Binding a Coriobacteriia serine protease with an antibody Fv

The site on this Coriobacteriia serine protease posed a problem of mixed chemistry: acids, lysines and histidines lay among aliphatic and aromatic side chains. A binder had to cover nonpolar surface while giving a partner to any polar group it cut off from water.

Target sequence: MYEPSKIMQSFFIAGFQYHDGALALKKLKAGKKLELIAEPDNPHDPDAVAIYRKGVHLGYVPGDSNATIAQLLRFGHANVLECRIMQVDKKADPWKQVRVGIYVTDNRKQKKAE

Starting Fv: VH: QVQLQESGPGLVKPSETLSLTCTVSGFSVDGNLWHWVRQAPGKGLEWLGVILGNEGSLYNTPFTSRLTISVDTSKNQFSLKLSSVTAADTAVYYCARGNKKAFDHWGQGTLVTVSS VL: EIVLTQSPDFQSVTPKEKVTITCRASQSVINYLHWYQQKPDQSPKLLIKHATTLESGIPSRFSGSGSGTDFTLTINSLEAEDAATYYCQQSHIYPYTFGQGTKLEIK

Computed backbone of the complex, before any changes:
Amino acid sequence: MYEPSKIMQSFFIAGFQYHDGALALKKLKAGKKLELIAEPDNPHDPDAVAIYRKGVHLGYVPGDSNATIAQLLRFGHANVLECRIMQVDKKADPWKQVRVGIYVTDNRKQKKAE
Amino acid sequence: QVQLQESGPGLVKPSETLSLTCTVSGFSVDGNLWHWVRQAPGKGLEWLGVILGNEGSLYNTPFTSRLTISVDTSKNQFSLKLSSVTAADTAVYYCARGNKKAFDHWGQGTLVTVSS
Amino acid sequence: EIVLTQSPDFQSVTPKEKVTITCRASQSVINYLHWYQQKPDQSPKLLIKHATTLESGIPSRFSGSGSGTDFTLTINSLEAEDAATYYCQQSHIYPYTFGQGTKLEIK
Repeated sequence: MYEPSKIMQSFFIAGFQYHDGALALKKLKAGKKLELIAEPDNPHDPDAVAIYRKGVHLGYVPGDSNATIAQLLRFGHANVLECRIMQVDKKADPWKQVRVGIYVTDNRKQKKAE
Repeated sequence: QVQLQESGPGLVKPSETLSLTCTVSGFSVDGNLWHWVRQAPGKGLEWLGVILGNEGSLYNTPFTSRLTISVDTSKNQFSLKLSSVTAADTAVYYCARGNKKAFDHWGQGTLVTVSS
Repeated sequence: EIVLTQSPDFQSVTPKEKVTITCRASQSVINYLHWYQQKPDQSPKLLIKHATTLESGIPSRFSGSGSGTDFTLTINSLEAEDAATYYCQQSHIYPYTFGQGTKLEIK
């Protein structure tokens, strides 16, 4: 169980209808882990961040939400981020079908009781 | 290491159904993107369609009424059926794995000839 | 449907020359443009993915550049084993499409 109060950002996947989203939609559900891949060579947005599930391109982090994520990824800090599906609505318009959350990973070492 | 191998009859009569199987080793067929591509003798590459594991499939427009792509997870295979074939369907047929939208692994190809 | 047009269709080249092949898309494919090599009687082999990324195991004499609609595959110091047909392929929008191919032969 994850705690929503630890969420950093959430948004609908942008461009879902233009990529592999329709092929994947049947088995997408809340809790599924997604991969974030920066696209610094994207001619439309150098802060573009692609969203994948096991090699399947679902779409992008929206342009108004991608700057911090792109910076972290570009400089090798992907391990501080976790992306998971929060909600799937198969009957909604494509730009509202999949909501995802970005979470900060807990890299604190376990503290011994003393 | 991922390996793909096509299998099926090399000769099919006109109006019949072309049926091919791609056997996948080194990687699970479930949950991944699997494509069929063909190449007529002396011609270029033509994308036929894709299936995402046991999920959805999509076919190139000219083939939507004749093409079926399916998965058999128990045998770690995916298959192509093309109905009502003509001589224009004579080609080498390739199976391929899609990974981050590129085809990073290809089968060896199998020639299918449509002839009386 | 996105049409990919390669240039040239055919080129006869001398070993050690620099070779440039272009691919022009009828509309933007962003960086979802990939290059494949196909030697006679062999399956295609991925060389360059996402316009510029060299696939593991491919010699560094191959490089890719471009974005949007105009893309280039470059072979620095051509070797005899590079005689093949080269295809660009877009994966931005279904249906996926290939260029018509560029055949390289060695003089």

All structures and binding outcomes here were computed, not observed in experiments. HC and LC mark the binder's heavy and light chains, and numbering runs sequentially along each chain. The starting Fv served as the first lead.

1. The first mutant put glutamine in place of LC Ser28, a CDR-L1 residue hydrogen-bonded to target His44. Assessed against the target, it showed essentially no change in predicted affinity and was not kept. Glutamine preserved the bond and also lay against the histidine, but the extra contact apparently added little.

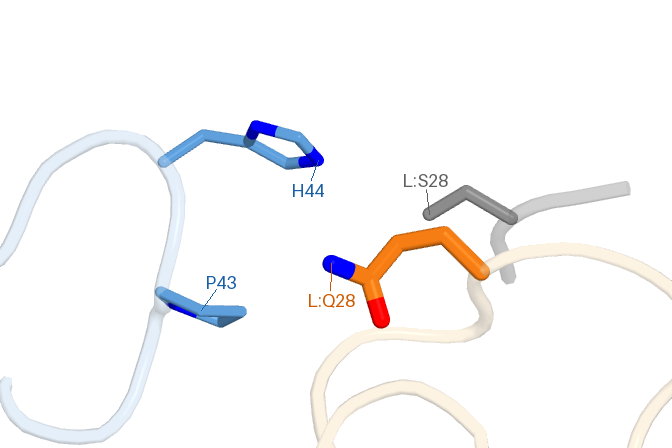
Glutamine (orange) in place of LC Ser28 (gray), with target Pro43 and His44 (blue). Dashes in these pictures mark polar contacts in a single prediction; some don't hold up in repeat predictions, and the text doesn't count them.

2. Glutamine went in place of HC Asn54, which grazed target Lys26 and Lys27 from CDR-H2. The modeled complex suggested about the same binding, so the current lead stayed. Glutamine found no lasting partner, and the salt bridge from HC Asp30 to target Lys27 disappeared, hinting that this pair contributed little.

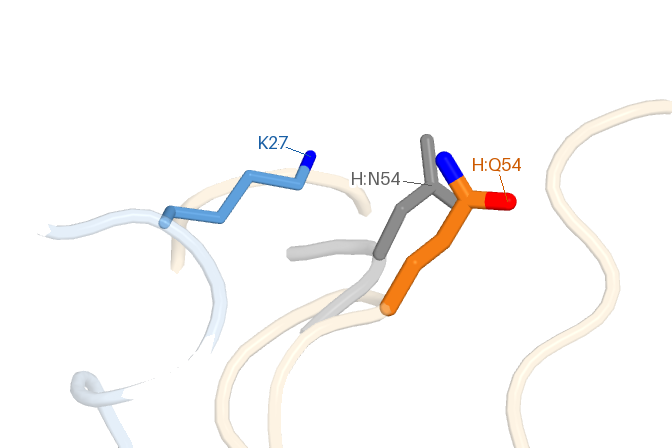
Glutamine in place of HC Asn54, with target Lys27.

3. This CDR-H2 mutant had arginine in place of HC Glu55, which rested against target Lys27, and tyrosine in place of HC Leu58, which skimmed target Leu23. The binder ended up with worse predicted binding, and both changes were dropped. It could not be placed reliably on the target. Arginine may have been repelled by the target's lysines, or tyrosine may have been too bulky.

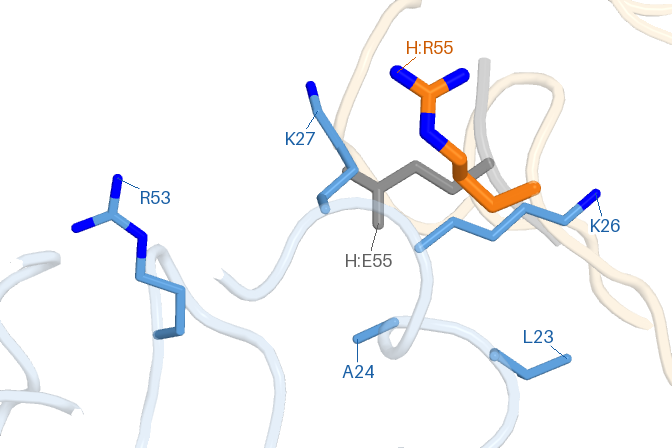
Arginine in place of HC Glu55, with target Leu23, Lys26 and Lys27.

4. Lysine went in place of LC Tyr32 in CDR-L1, and leucine in place of LC Tyr96 in CDR-L3. The former tyrosine hydrogen-bonded to target Glu39 and lay against it and His57; the latter just reached target Asp20. The predicted effect on binding was detrimental, and the current lead stood. No dependable structure emerged. Lysine might seem a natural partner for glutamate, but perhaps could not make up for the lost rings.

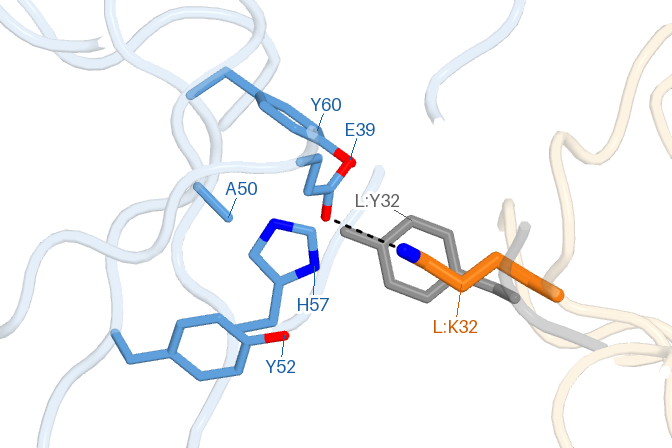
Lysine in place of LC Tyr32, with target Glu39, His57 and Tyr60.

5. In CDR-H3, phenylalanine went in place of HC Lys100, which formed a salt bridge with target Glu35. With this change, predicted affinity rose, and the mutant became the current lead. The ring settled against target Glu35, Ile37, Tyr52 and Gly55, and its backbone hydrogen-bonded to that of Gly55. Covering this patch probably outweighed losing the salt bridge and the contacts of HC Val50, HC Gly56 and LC Tyr94 with target Leu23.

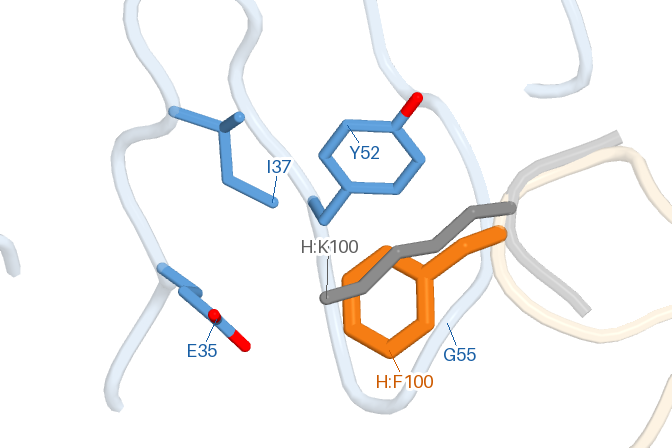
Phenylalanine in place of HC Lys100, with target Glu35, Ile37, Tyr52 and Gly55.

6. Next came valine in place of LC Ile30, a CDR-L1 residue lying along target Asn42, Pro43 and His44. The computed result was no real change in affinity, and isoleucine stayed. Valine reached only Asn42, and HC Phe100 lost touch with target Glu35, so those lost contacts seemed dispensable.

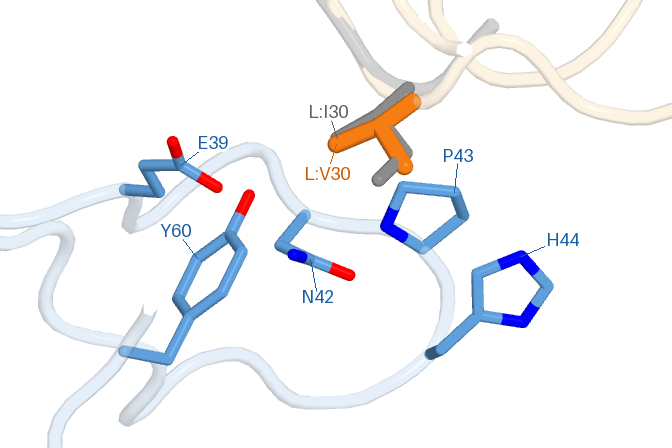
Valine in place of LC Ile30, with target Asn42, Pro43 and His44.

7. This mutant combined tyrosine in place of LC Asn31, which brushed target Glu39, with serine in place of LC Tyr32, which now hydrogen-bonded to target Glu39 and Tyr60 and leaned on His57. Modeling suggested looser binding than the current lead's, and neither change was kept. The new tyrosine met target Glu39 and Asp41, but serine made no stable contact. A ring one position over apparently could not replace the original network.

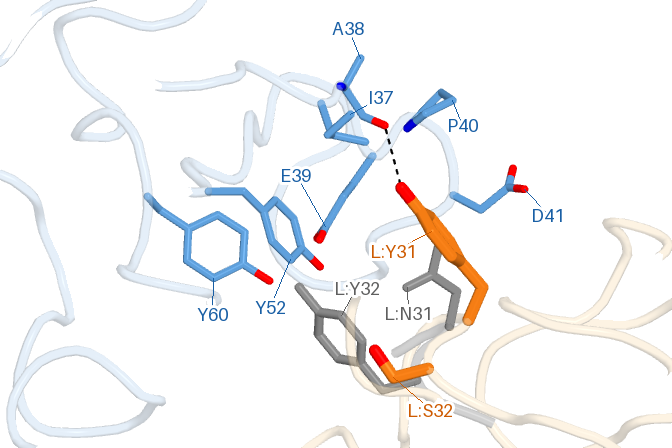
Tyrosine in place of LC Asn31 and serine in place of LC Tyr32, with target Glu39, Asp41 and Tyr60.

8. Serine went in place of HC Gly56 in CDR-H2, and phenylalanine in place of HC Asn99 in CDR-H3. Glycine had scarcely met target Leu23, and asparagine had grazed target Lys54 and Gly55. The binder came out binding better in the prediction and became the current lead. Serine pressed on target Leu23 and phenylalanine on Gly55, while HC Leu33, HC Lys101 and LC Tyr94 gained contact with target Asp20, Tyr52 and Leu23, respectively. A closer overall fit probably helped, though neither change could be credited alone.

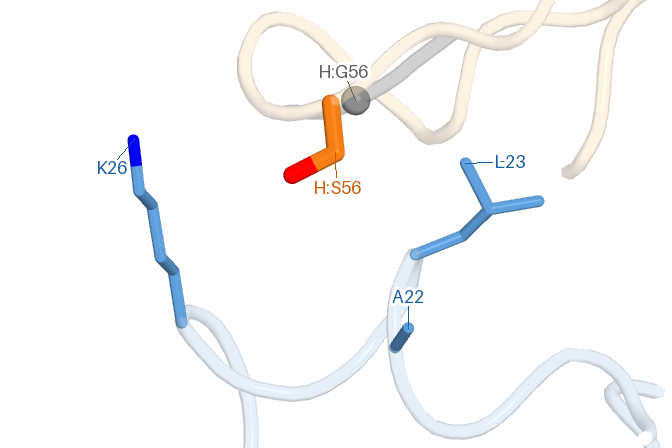
Serine in place of HC Gly56, with target Ala22, Leu23 and Lys26.

9. In CDR-L3, asparagine went in place of LC His92, which lightly touched target Tyr18 and His19. The computed effect on binding was favorable, and the change was carried forward. Asparagine touched the same residues just as lightly, and LC Ile30 lost contact with target His44, so the contacts did not explain the gain.

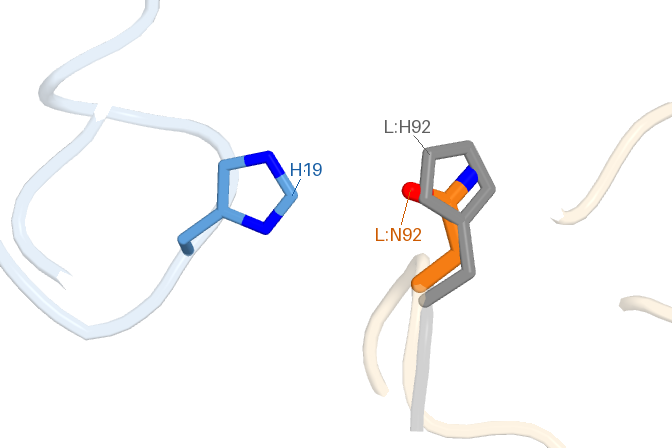
Asparagine in place of LC His92, with target His19.

10. Aspartate went in place of HC Leu33, a CDR-H1 residue seated against target Val56. Once it was in the binder, predicted affinity fell steeply, and leucine was retained. The complex could not be modeled with confidence, but a carboxylate beside valine would probably shed water without gaining a polar partner.

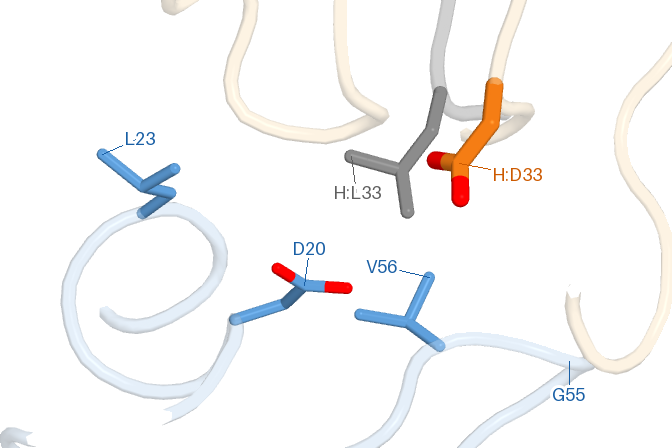
Aspartate in place of HC Leu33, with target Asp20, Leu23 and Val56.

11. This mutant paired serine in place of HC Asn54, which had no persistent target contact, with valine in place of LC Ile30, which now rested on target Asn42. Evaluated against the target, it gave a predicted gain in affinity and became the current lead. Serine remained unengaged, valine kept the Asn42 contact, and HC Glu55 came away from target Lys27, none of which explained the gain. Valine alone had been neutral, but in an earlier lead, so the credit remained uncertain.

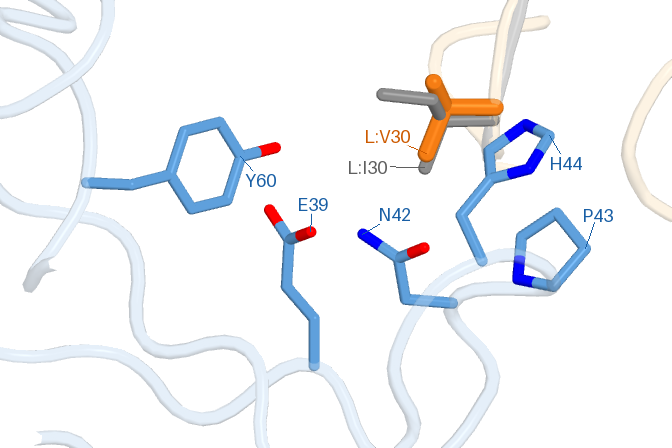
Valine in place of LC Ile30, with target Asn42, Pro43 and His44.

12. Glutamate went in place of HC Lys101 in CDR-H3, and serine in place of LC Tyr94 in CDR-L3. The lysine hydrogen-bonded to target His19 and lay across Tyr52 and His57; the tyrosine hydrogen-bonded to target Asp20 and contacted Leu23. The model suggested far looser binding, and the mutant was discarded. Its placement was unreliable, but reversing the charge and removing the ring could each have undone both packing and hydrogen bonding.

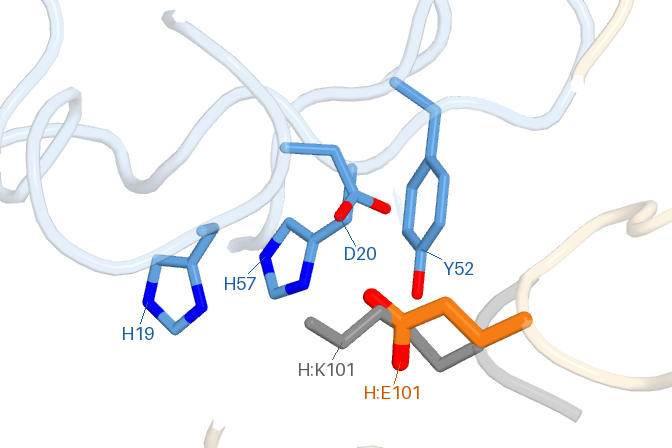
Glutamate in place of HC Lys101, with target His19, Asp20, Tyr52 and His57.

13. Alanine went in place of HC Phe99, which covered target Gly55. The binder ended up with weaker predicted binding, so phenylalanine stayed. Alanine hardly reached the glycine, although HC Phe100 regained target Glu35. Glycine leaves the backbone exposed, and a broad ring probably covered it better than a methyl group could.

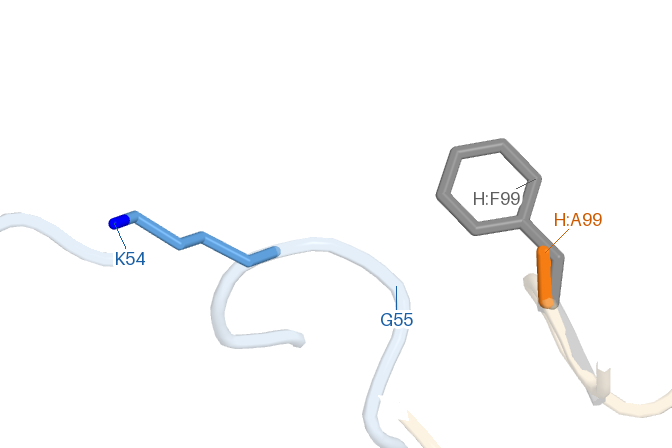
Alanine in place of HC Phe99, with target Lys54 and Gly55.

14. Tryptophan went in place of HC Leu58, at the fringe of target Leu23. The effect on modeled binding was detrimental, and the current lead stood. Tryptophan made the same marginal contact, leaving the loss unexplained, though the earlier mutant with tyrosine here also fitted the idea that large rings were unwelcome.

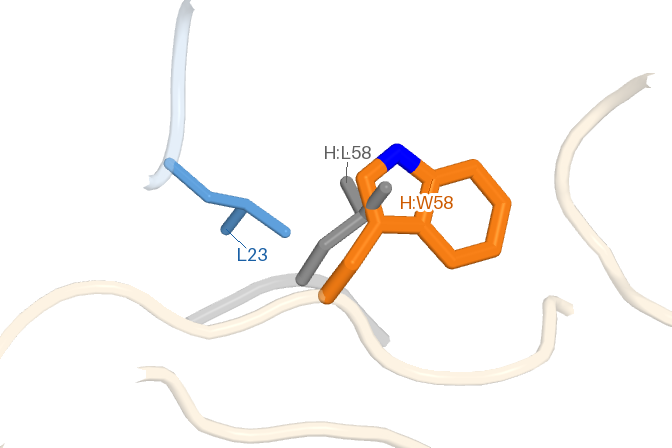
Tryptophan in place of HC Leu58, with target Leu23.

15. Aspartate went in place of LC Tyr32, which hydrogen-bonded to target Glu39 and Tyr60 and lay against His19 and His57. With it came phenylalanine in place of LC Tyr94, the partner of target Asp20 and Leu23. With both installed, predicted affinity fell sharply, and neither was kept. Aspartate sat close to target Glu39, probably repelling it, while phenylalanine held Leu23 but lacked the hydroxyl for Asp20. New hydrogen bonds from HC Lys101 to target His57 and from LC Tyr96 to target Asp20 apparently could not compensate, nor could HC Glu55 settling on target Lys26.

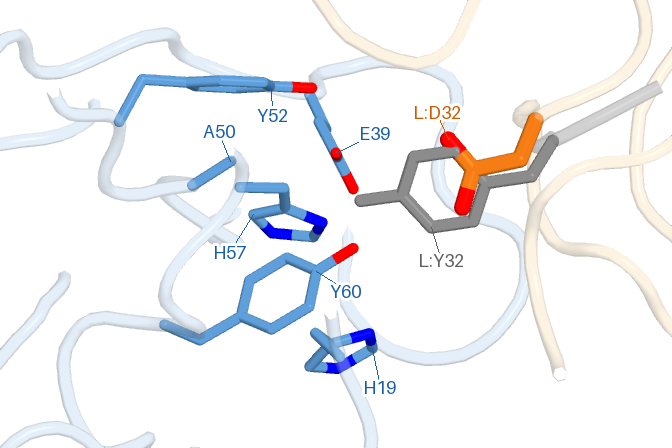
Aspartate in place of LC Tyr32, with target His19, Glu39, His57 and Tyr60.

The best design overall was mutant 11, predicted to bind far better than the start through a confidently modeled interface. It carried the new residues HC Ser54, Ser56, Phe99 and Phe100, and LC Val30 and Asn92.

Final Fv: VH: QVQLQESGPGLVKPSETLSLTCTVSGFSVDGNLWHWVRQAPGKGLEWLGVILGSESSLYNTPFTSRLTISVDTSKNQFSLKLSSVTAADTAVYYCARGFFKAFDHWGQGTLVTVSS VL: EIVLTQSPDFQSVTPKEKVTITCRASQSVVNYLHWYQQKPDQSPKLLIKHATTLESGIPSRFSGSGSGTDFTLTINSLEAEDAATYYCQQSNIYPYTFGQGTKLEIK

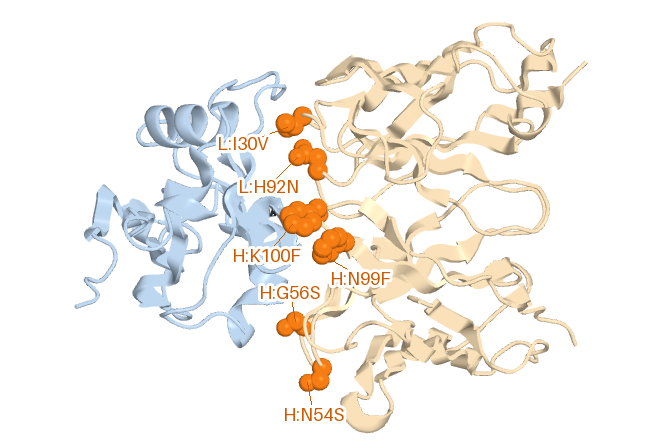
The final complex, with the target pale blue, the binder pale orange and side chains that differ from the start as orange spheres.

For this target, the predictions favored aromatic rings at HC 99 and 100, over target Gly55 and Tyr52, and a nonpolar side chain at HC 33 against target Val56. They also favored keeping residues that both packed and hydrogen-bonded: LC Tyr32 at target Glu39 and Tyr60, LC Tyr94 at target Asp20, and HC Lys101 at target His19, although these were only changed in pairs. HC Ser56, which bonded to the backbone of target Leu23, and the untested HC Leu52 covered the nearby helix, while HC Asp30 and Glu55 paired with target Lys27 and Lys26. LC Asn92 was preferred for no evident structural reason.

The predictions disfavored large rings at HC 58, a small residue at HC 99 and mutants lacking LC Tyr32. The largest predicted losses came in mutants that put an acid at HC 33, HC 101 or LC 32.